The chemical problem at this site is how to cover aromatic and aliphatic side chains that lie among charged ones, including several lysines and arginines. The target is a nuclear transport factor 2 family protein from a Euryarchaeota archaeon, and the binder is a nanobody. All structures and binding outcomes here are computed, not measured.

Target sequence: MASLKETHIRSLASARGMNVRSLSNDNKEAESMTKATTLVEDDLAKLGENLRRAELLGDVVVLGDVLASDFRGIGPRGFILTKEDWLAKHRTGDLKYEAFERREITVRTYGDAAIMTSRESAKAFYKGREVPGGDYRATHVFVRQEGGWRLAGIQLSPILPGI

Starting nanobody: QVQLQESGGGLVQAGGSLRLSCAASGSTSDIARMDWDRQAPGKQRELVATIEKGVPPIYADSVKGRFTISRDNAKNTVYLQMNSLKPEDTAVYYCNAAVVVPRGWSLDYWGQGTQVTVSS

Numbering is sequential along each chain, not by an antibody scheme. Swaps always belong to the binder and are made on the current lead, initially the starting nanobody. Its CDR3 supplies most of the interface, with help from CDR1, CDR2 and the N-terminus.

Round 1 pairs E52Q in CDR2 with P102A in CDR3, and is predicted to leave binding about unchanged. Q52 meets target F79 just as the glutamate did. A102 keeps target L95 but gives up the proline's contacts with K89 and H90. Neither the charge nor the ring appears essential here, and neither swap is kept.

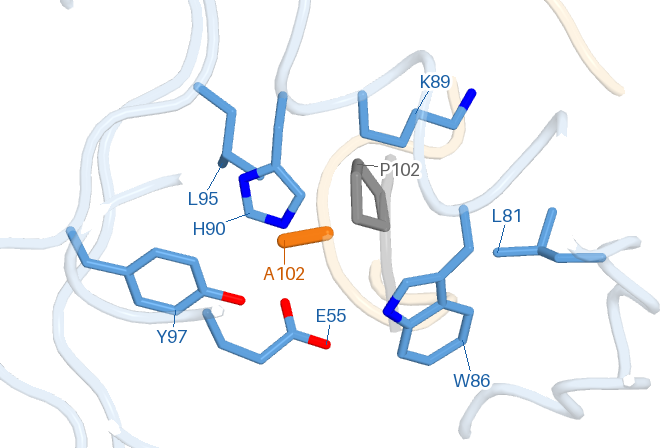
P102A beside target K89, H90 and L95, with the old side chain gray, the new one orange and target residues blue, as in all the close-ups. The close-ups each come from a single predicted structure, whose polar contacts are dashed; the description keeps to bonds found in a majority of the models.

For round 2, R33S in CDR1 with S106A and L107F in CDR3, the model expects binding to rise. S33 removes a positive charge near target R77. A106 trades a hydrogen bond to R77 for nonpolar contact, and F107 adds target E130 to the leucine's partners Y126, R129 and V131. Less repulsion and broader packing are both plausible causes, though no swap is isolated. This becomes the current lead.

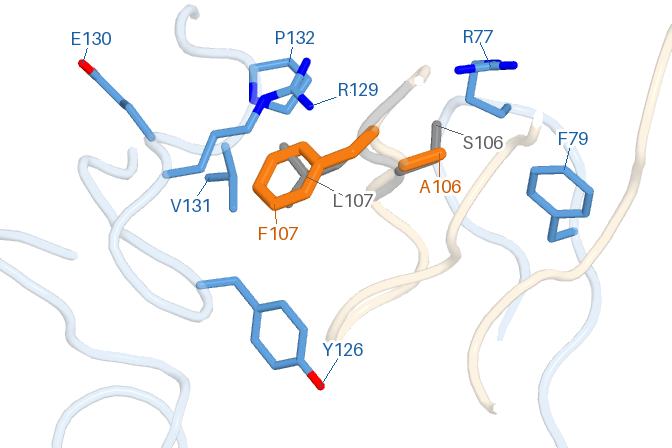
L107F and S106A with target R77, F79, Y126, R129, E130 and V131.

In round 3, the W105L form is predicted to perform better than the current lead. The tryptophan touched target P76, Y97, A122, A124, V131 and P132 and hydrogen-bonded to Y136, whereas leucine rests against only P76, V131 and Y136. Binder R103 meanwhile gains target L156 but loses E55, and F107 reaches P132. A compact nonpolar side chain may let the loop settle better despite touching less. The swap is carried forward.

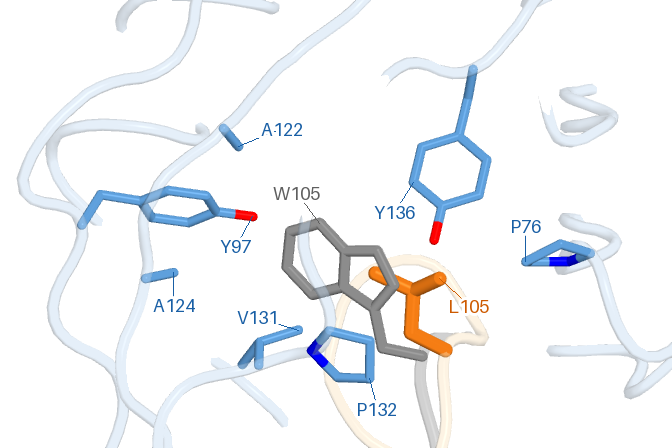
W105L among target P76, Y97, V131, P132 and Y136.

Round 4's mutant, V100W with V101Y, should bind far less avidly than the current lead, by prediction. Binder V100 lay against target F79 and L81, and V101 against Y126 and V131. The variant cannot be placed reliably, so its contacts are unknown. Two adjacent aromatics may simply be too bulky for this stretch of CDR3.

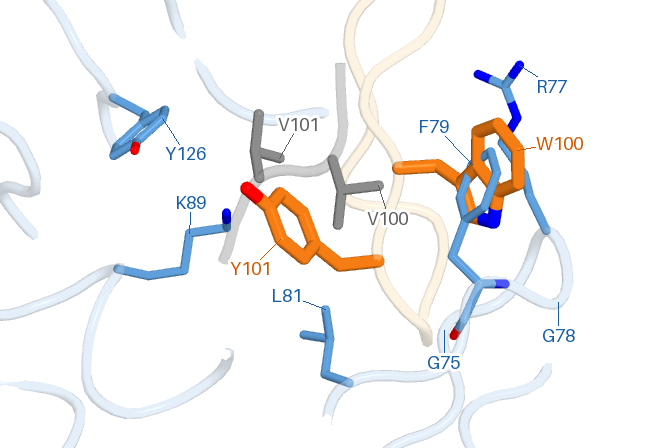
V100W and V101Y laid onto the earlier pose, near target F79, L81 and Y126.

Round 5 combines R103F with D108W and is predicted to weaken binding greatly. Binder R103 lay along target W86, F100 and L156 and formed a salt bridge with E120, while D108 paired with target R77. No trustworthy pose emerges. Aromatic rings can replace neither salt bridge, a likely cost that cannot be divided between the swaps.

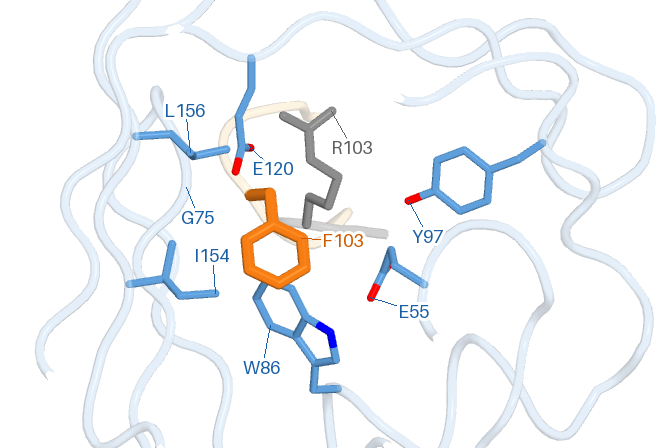
R103F laid onto the earlier pose, near target W86, E120 and L156.

For round 6, S27G in CDR1 with R103S and L105N, the model expects binding to fall steeply. G27 loses a faint contact with target K127. S103 only grazes the arginine's former surroundings and has no bridge to target E120. N105 hydrogen-bonds to target Y136 and the backbone of P132 but leaves P76. The new polar bonds apparently cannot make up for the lost packing and charge pair.

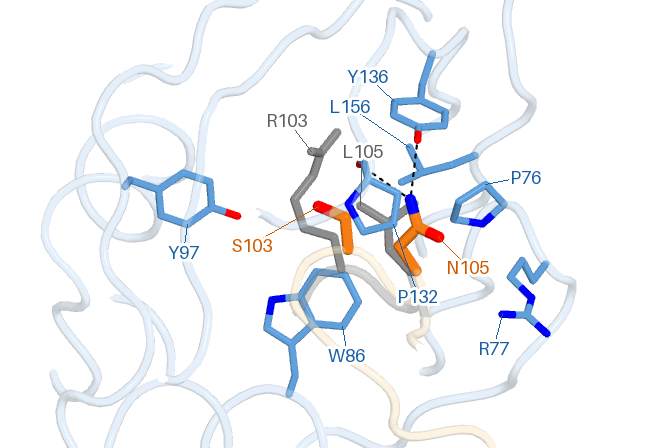
R103S and L105N with target P76, W86, P132, Y136 and L156.

In round 7, the V100A form is predicted to perform far worse than the current lead. Alanine keeps the backbone hydrogen bond to target K89 but no longer covers F79 and L81, and binder A106 also leaves F79. Because the swap stands alone, it is good evidence that this hydrophobic patch needs more than a methyl group.

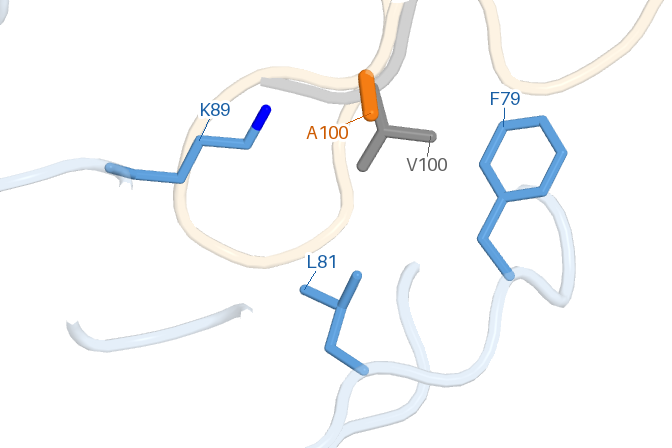
V100A with target F79, L81 and K89.

Round 8's A106D mutant is expected to bind less avidly than the current lead. Aspartate retains the alanine's contacts with target R77 and F79 and adds a salt bridge to R77. Binder D108 already pairs with that arginine, so a second carboxylate may bring little reward for shedding its water beside a phenyl ring.

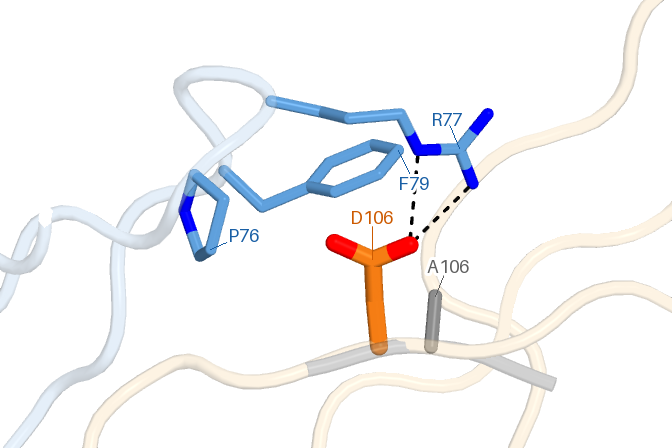
A106D with target P76, R77 and F79.

Round 9 joins F107P to D108N and is predicted to weaken binding sharply. Of the phenylalanine's partners along the target loop from Y126 to P132, proline retains only R129. N108 loses both the salt bridge to target R77 and the backbone hydrogen bond to R129. Lost surface, lost charge and a constrained backbone could each contribute.

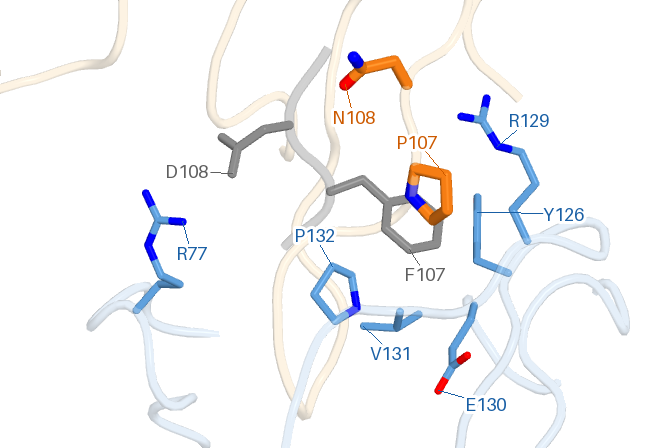
F107P and D108N with target R77, Y126, R129 and V131.

For round 10, A32G in CDR1 with V100I, the model expects binding to rise. G32 largely withdraws from target F79, while I100 keeps the valine's contacts with F79, L81 and the bond to K89. Binder D30 moves its salt bridge from target K127 to K89. Isoleucine may fill the patch more fully, with glycine making room, but their shares are unknown. The pair enters the current lead.

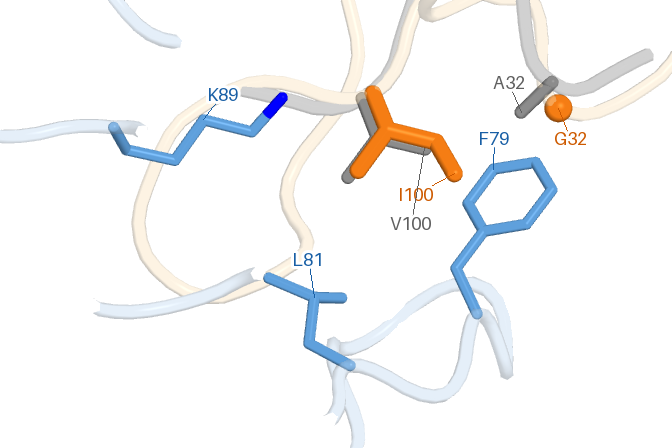
V100I and A32G with target F79, L81 and K89.

In round 11, the form with G32S, V101I and D108F is predicted to perform far worse than the current lead. Its placement is too uncertain to read. Before the swaps, G32 skimmed target F79, V101 touched Y126, and D108 paired with R77. Removing that charge is a reasonable suspect, though crowding at the other positions is possible.

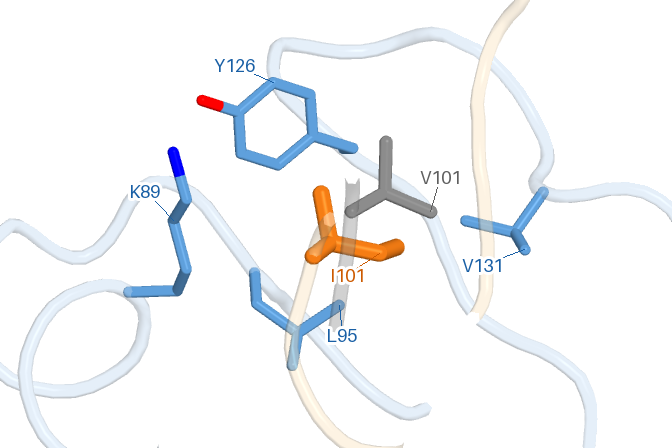
V101I near target K89, L95, Y126 and V131.

Round 12's mutant, carrying S27F, P102I and L105Q, is expected to bind much less avidly than the current lead. F27 leans on target K127, and I102 keeps L95 while exchanging K89 and Y126 for Y97 and V131. Q105 retains the leucine's partners and adds a hydrogen bond to Y136. Binder D108, however, loses its backbone bond to target R129, suggesting that the loop sits differently.

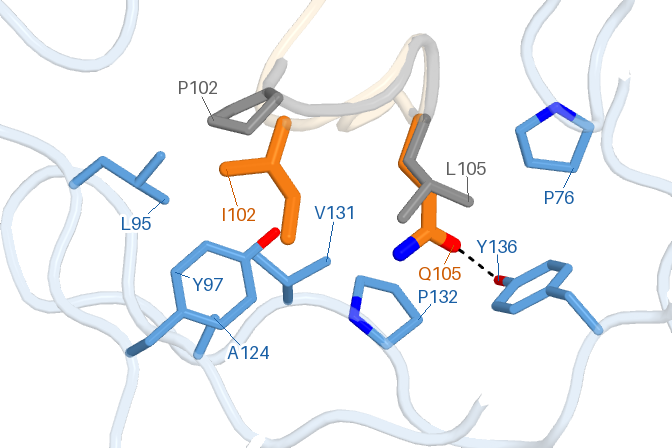
L105Q and P102I with target P76, L95, Y97, V131 and Y136.

Round 13 tests S27G alone, and it is predicted to leave binding essentially unchanged. Serine only brushed target K127, and glycine makes no lasting contact. The position seems to contribute little, which points to the two CDR3 swaps as the cause of round 6's loss. The current lead keeps S27.

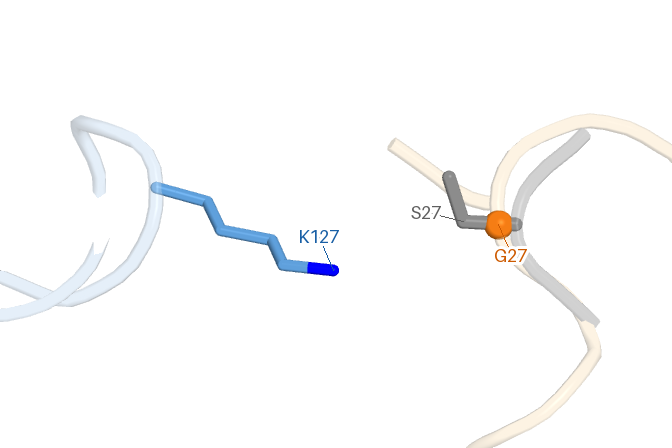
S27G beside target K127.

For round 14, D30I in CDR1, the model expects binding to fall a long way. Aspartate formed a salt bridge with target K89, whereas isoleucine makes only glancing contact with K89 and D85. This charged spot on the target probably needs a polar partner, preferably an acid.

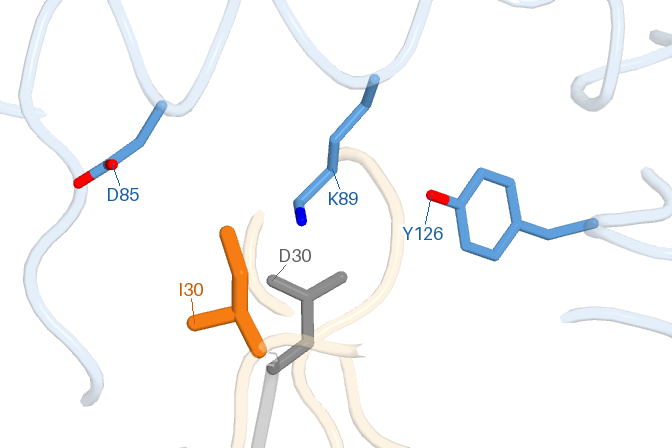
D30I with target D85, K89 and Y126.

In round 15, the form with G32A, I100L and F107L is predicted to perform worse than the current lead. A32 regains target F79, and L100 still covers F79 and L81 while also touching K89. L107 holds R129 and P132 but lets go of Y126, E130 and V131. That shrunken footprint is the most visible loss, though the other swaps may share the cost.

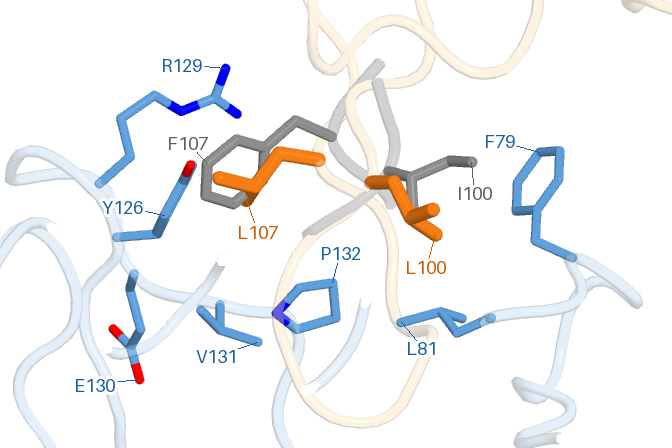
F107L and I100L with target F79, L81, Y126, R129, V131 and P132.

Round 16's mutant, L105A with F107D, should bind far less avidly than the current lead, according to the model. The pose shifts. A105 leaves target P76, V131 and Y136 for R77, and D107 trades the ring's broad packing for a salt bridge with R129. Binder D30 ends up near the like-charged target D94. The two hydrophobic side chains probably help hold the binder in register.

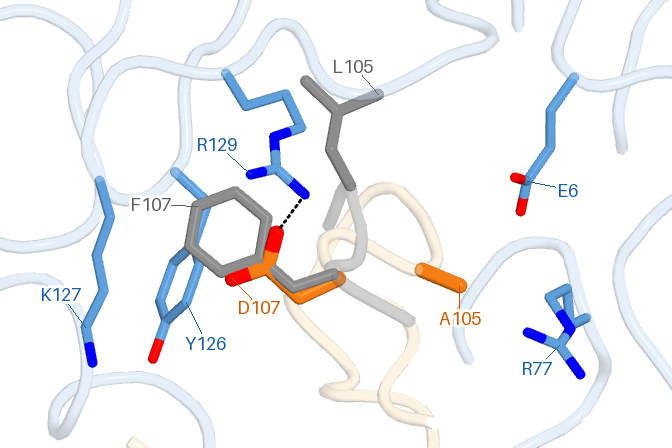
F107D and L105A, with the old binder laid onto the new pose, near target R77, Y126 and R129.

Round 17 combines I100V, P102S and L105W, and is predicted to weaken binding greatly. V100 still covers target F79 and L81. S102 leaves K89 and Y126, touching V131 and hydrogen-bonding to Y97 instead. W105 adds P132, P158 and a hydrogen bond to Y136, but binder D108 again loses its backbone bond to target R129. The result agrees with round 3, although contacts alone do not explain its size.

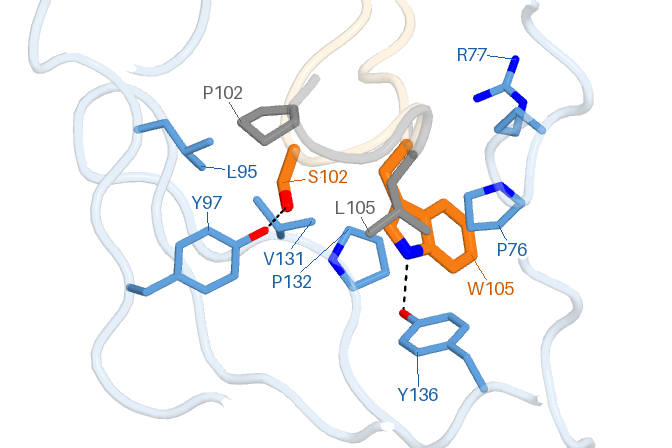
L105W and P102S with target P76, L95, Y97, P132 and Y136.

For round 18, G104D with F107E and Y109F, the model expects binding to fall sharply and finds no dependable pose. G104 lay close to target G75, P76, F79 and L81, where an aspartate may not fit. E107 puts a charge where the ring covered the target's Y126 to P132 loop. Y109 had only slight contact with target R129, so its hydroxyl seems the least likely cause.

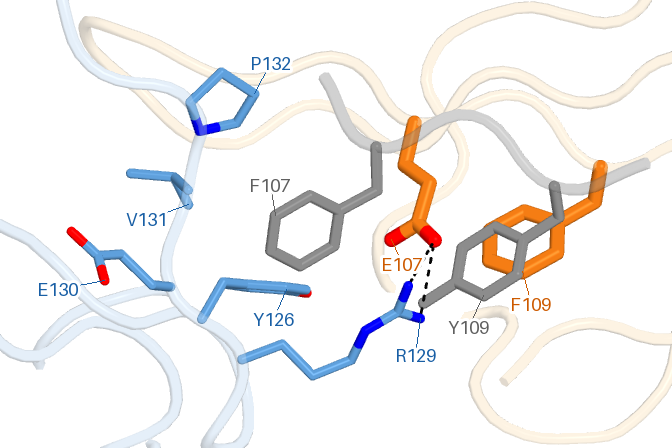
F107E and Y109F with target Y126, R129, E130, V131 and P132.

The best design overall comes from round 10 and carries A32G, R33S, V100I, W105L, S106A and L107F. It is predicted to bind far better than the starting nanobody, with a confidently modelled interface.

Final nanobody: QVQLQESGGGLVQAGGSLRLSCAASGSTSDIGSMDWDRQAPGKQRELVATIEKGVPPIYADSVKGRFTISRDNAKNTVYLQMNSLKPEDTAVYYCNAAVIVPRGLAFDYWGQGTQVTVSS

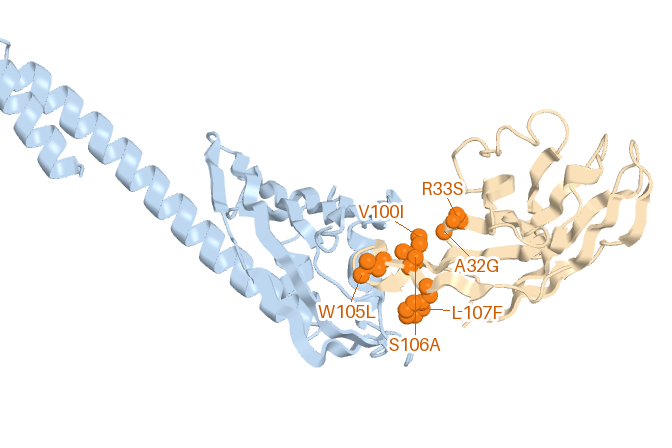
The final complex, target pale blue and binder pale orange, with side chains that differ from the start as orange spheres.

The predictions favor a binder whose CDR3 covers the target's nonpolar patches with closely sized side chains. Position 100 suits a branched aliphatic residue over target F79 and L81, with isoleucine in the best design and alanine too small. Position 105 prefers leucine to tryptophan against target P76, V131 and Y136. Phenylalanine at 107 spans the target's Y126 to P132 loop, and position 106 does better with alanine than with an acid.

They also favor keeping the charge pairs: binder D30 with target K89, R103 with E120, and D108 with R77. Only D30 is tested alone, but every variant lacking R103 or D108 fares far worse. Binder position 27 appears tolerant, and a small neutral residue at 33 avoids placing a positive charge near target R77. The things to avoid are paired aromatics at 100 and 101, and giving up hydrophobic packing at 105 or 107 for an extra hydrogen bond or salt bridge.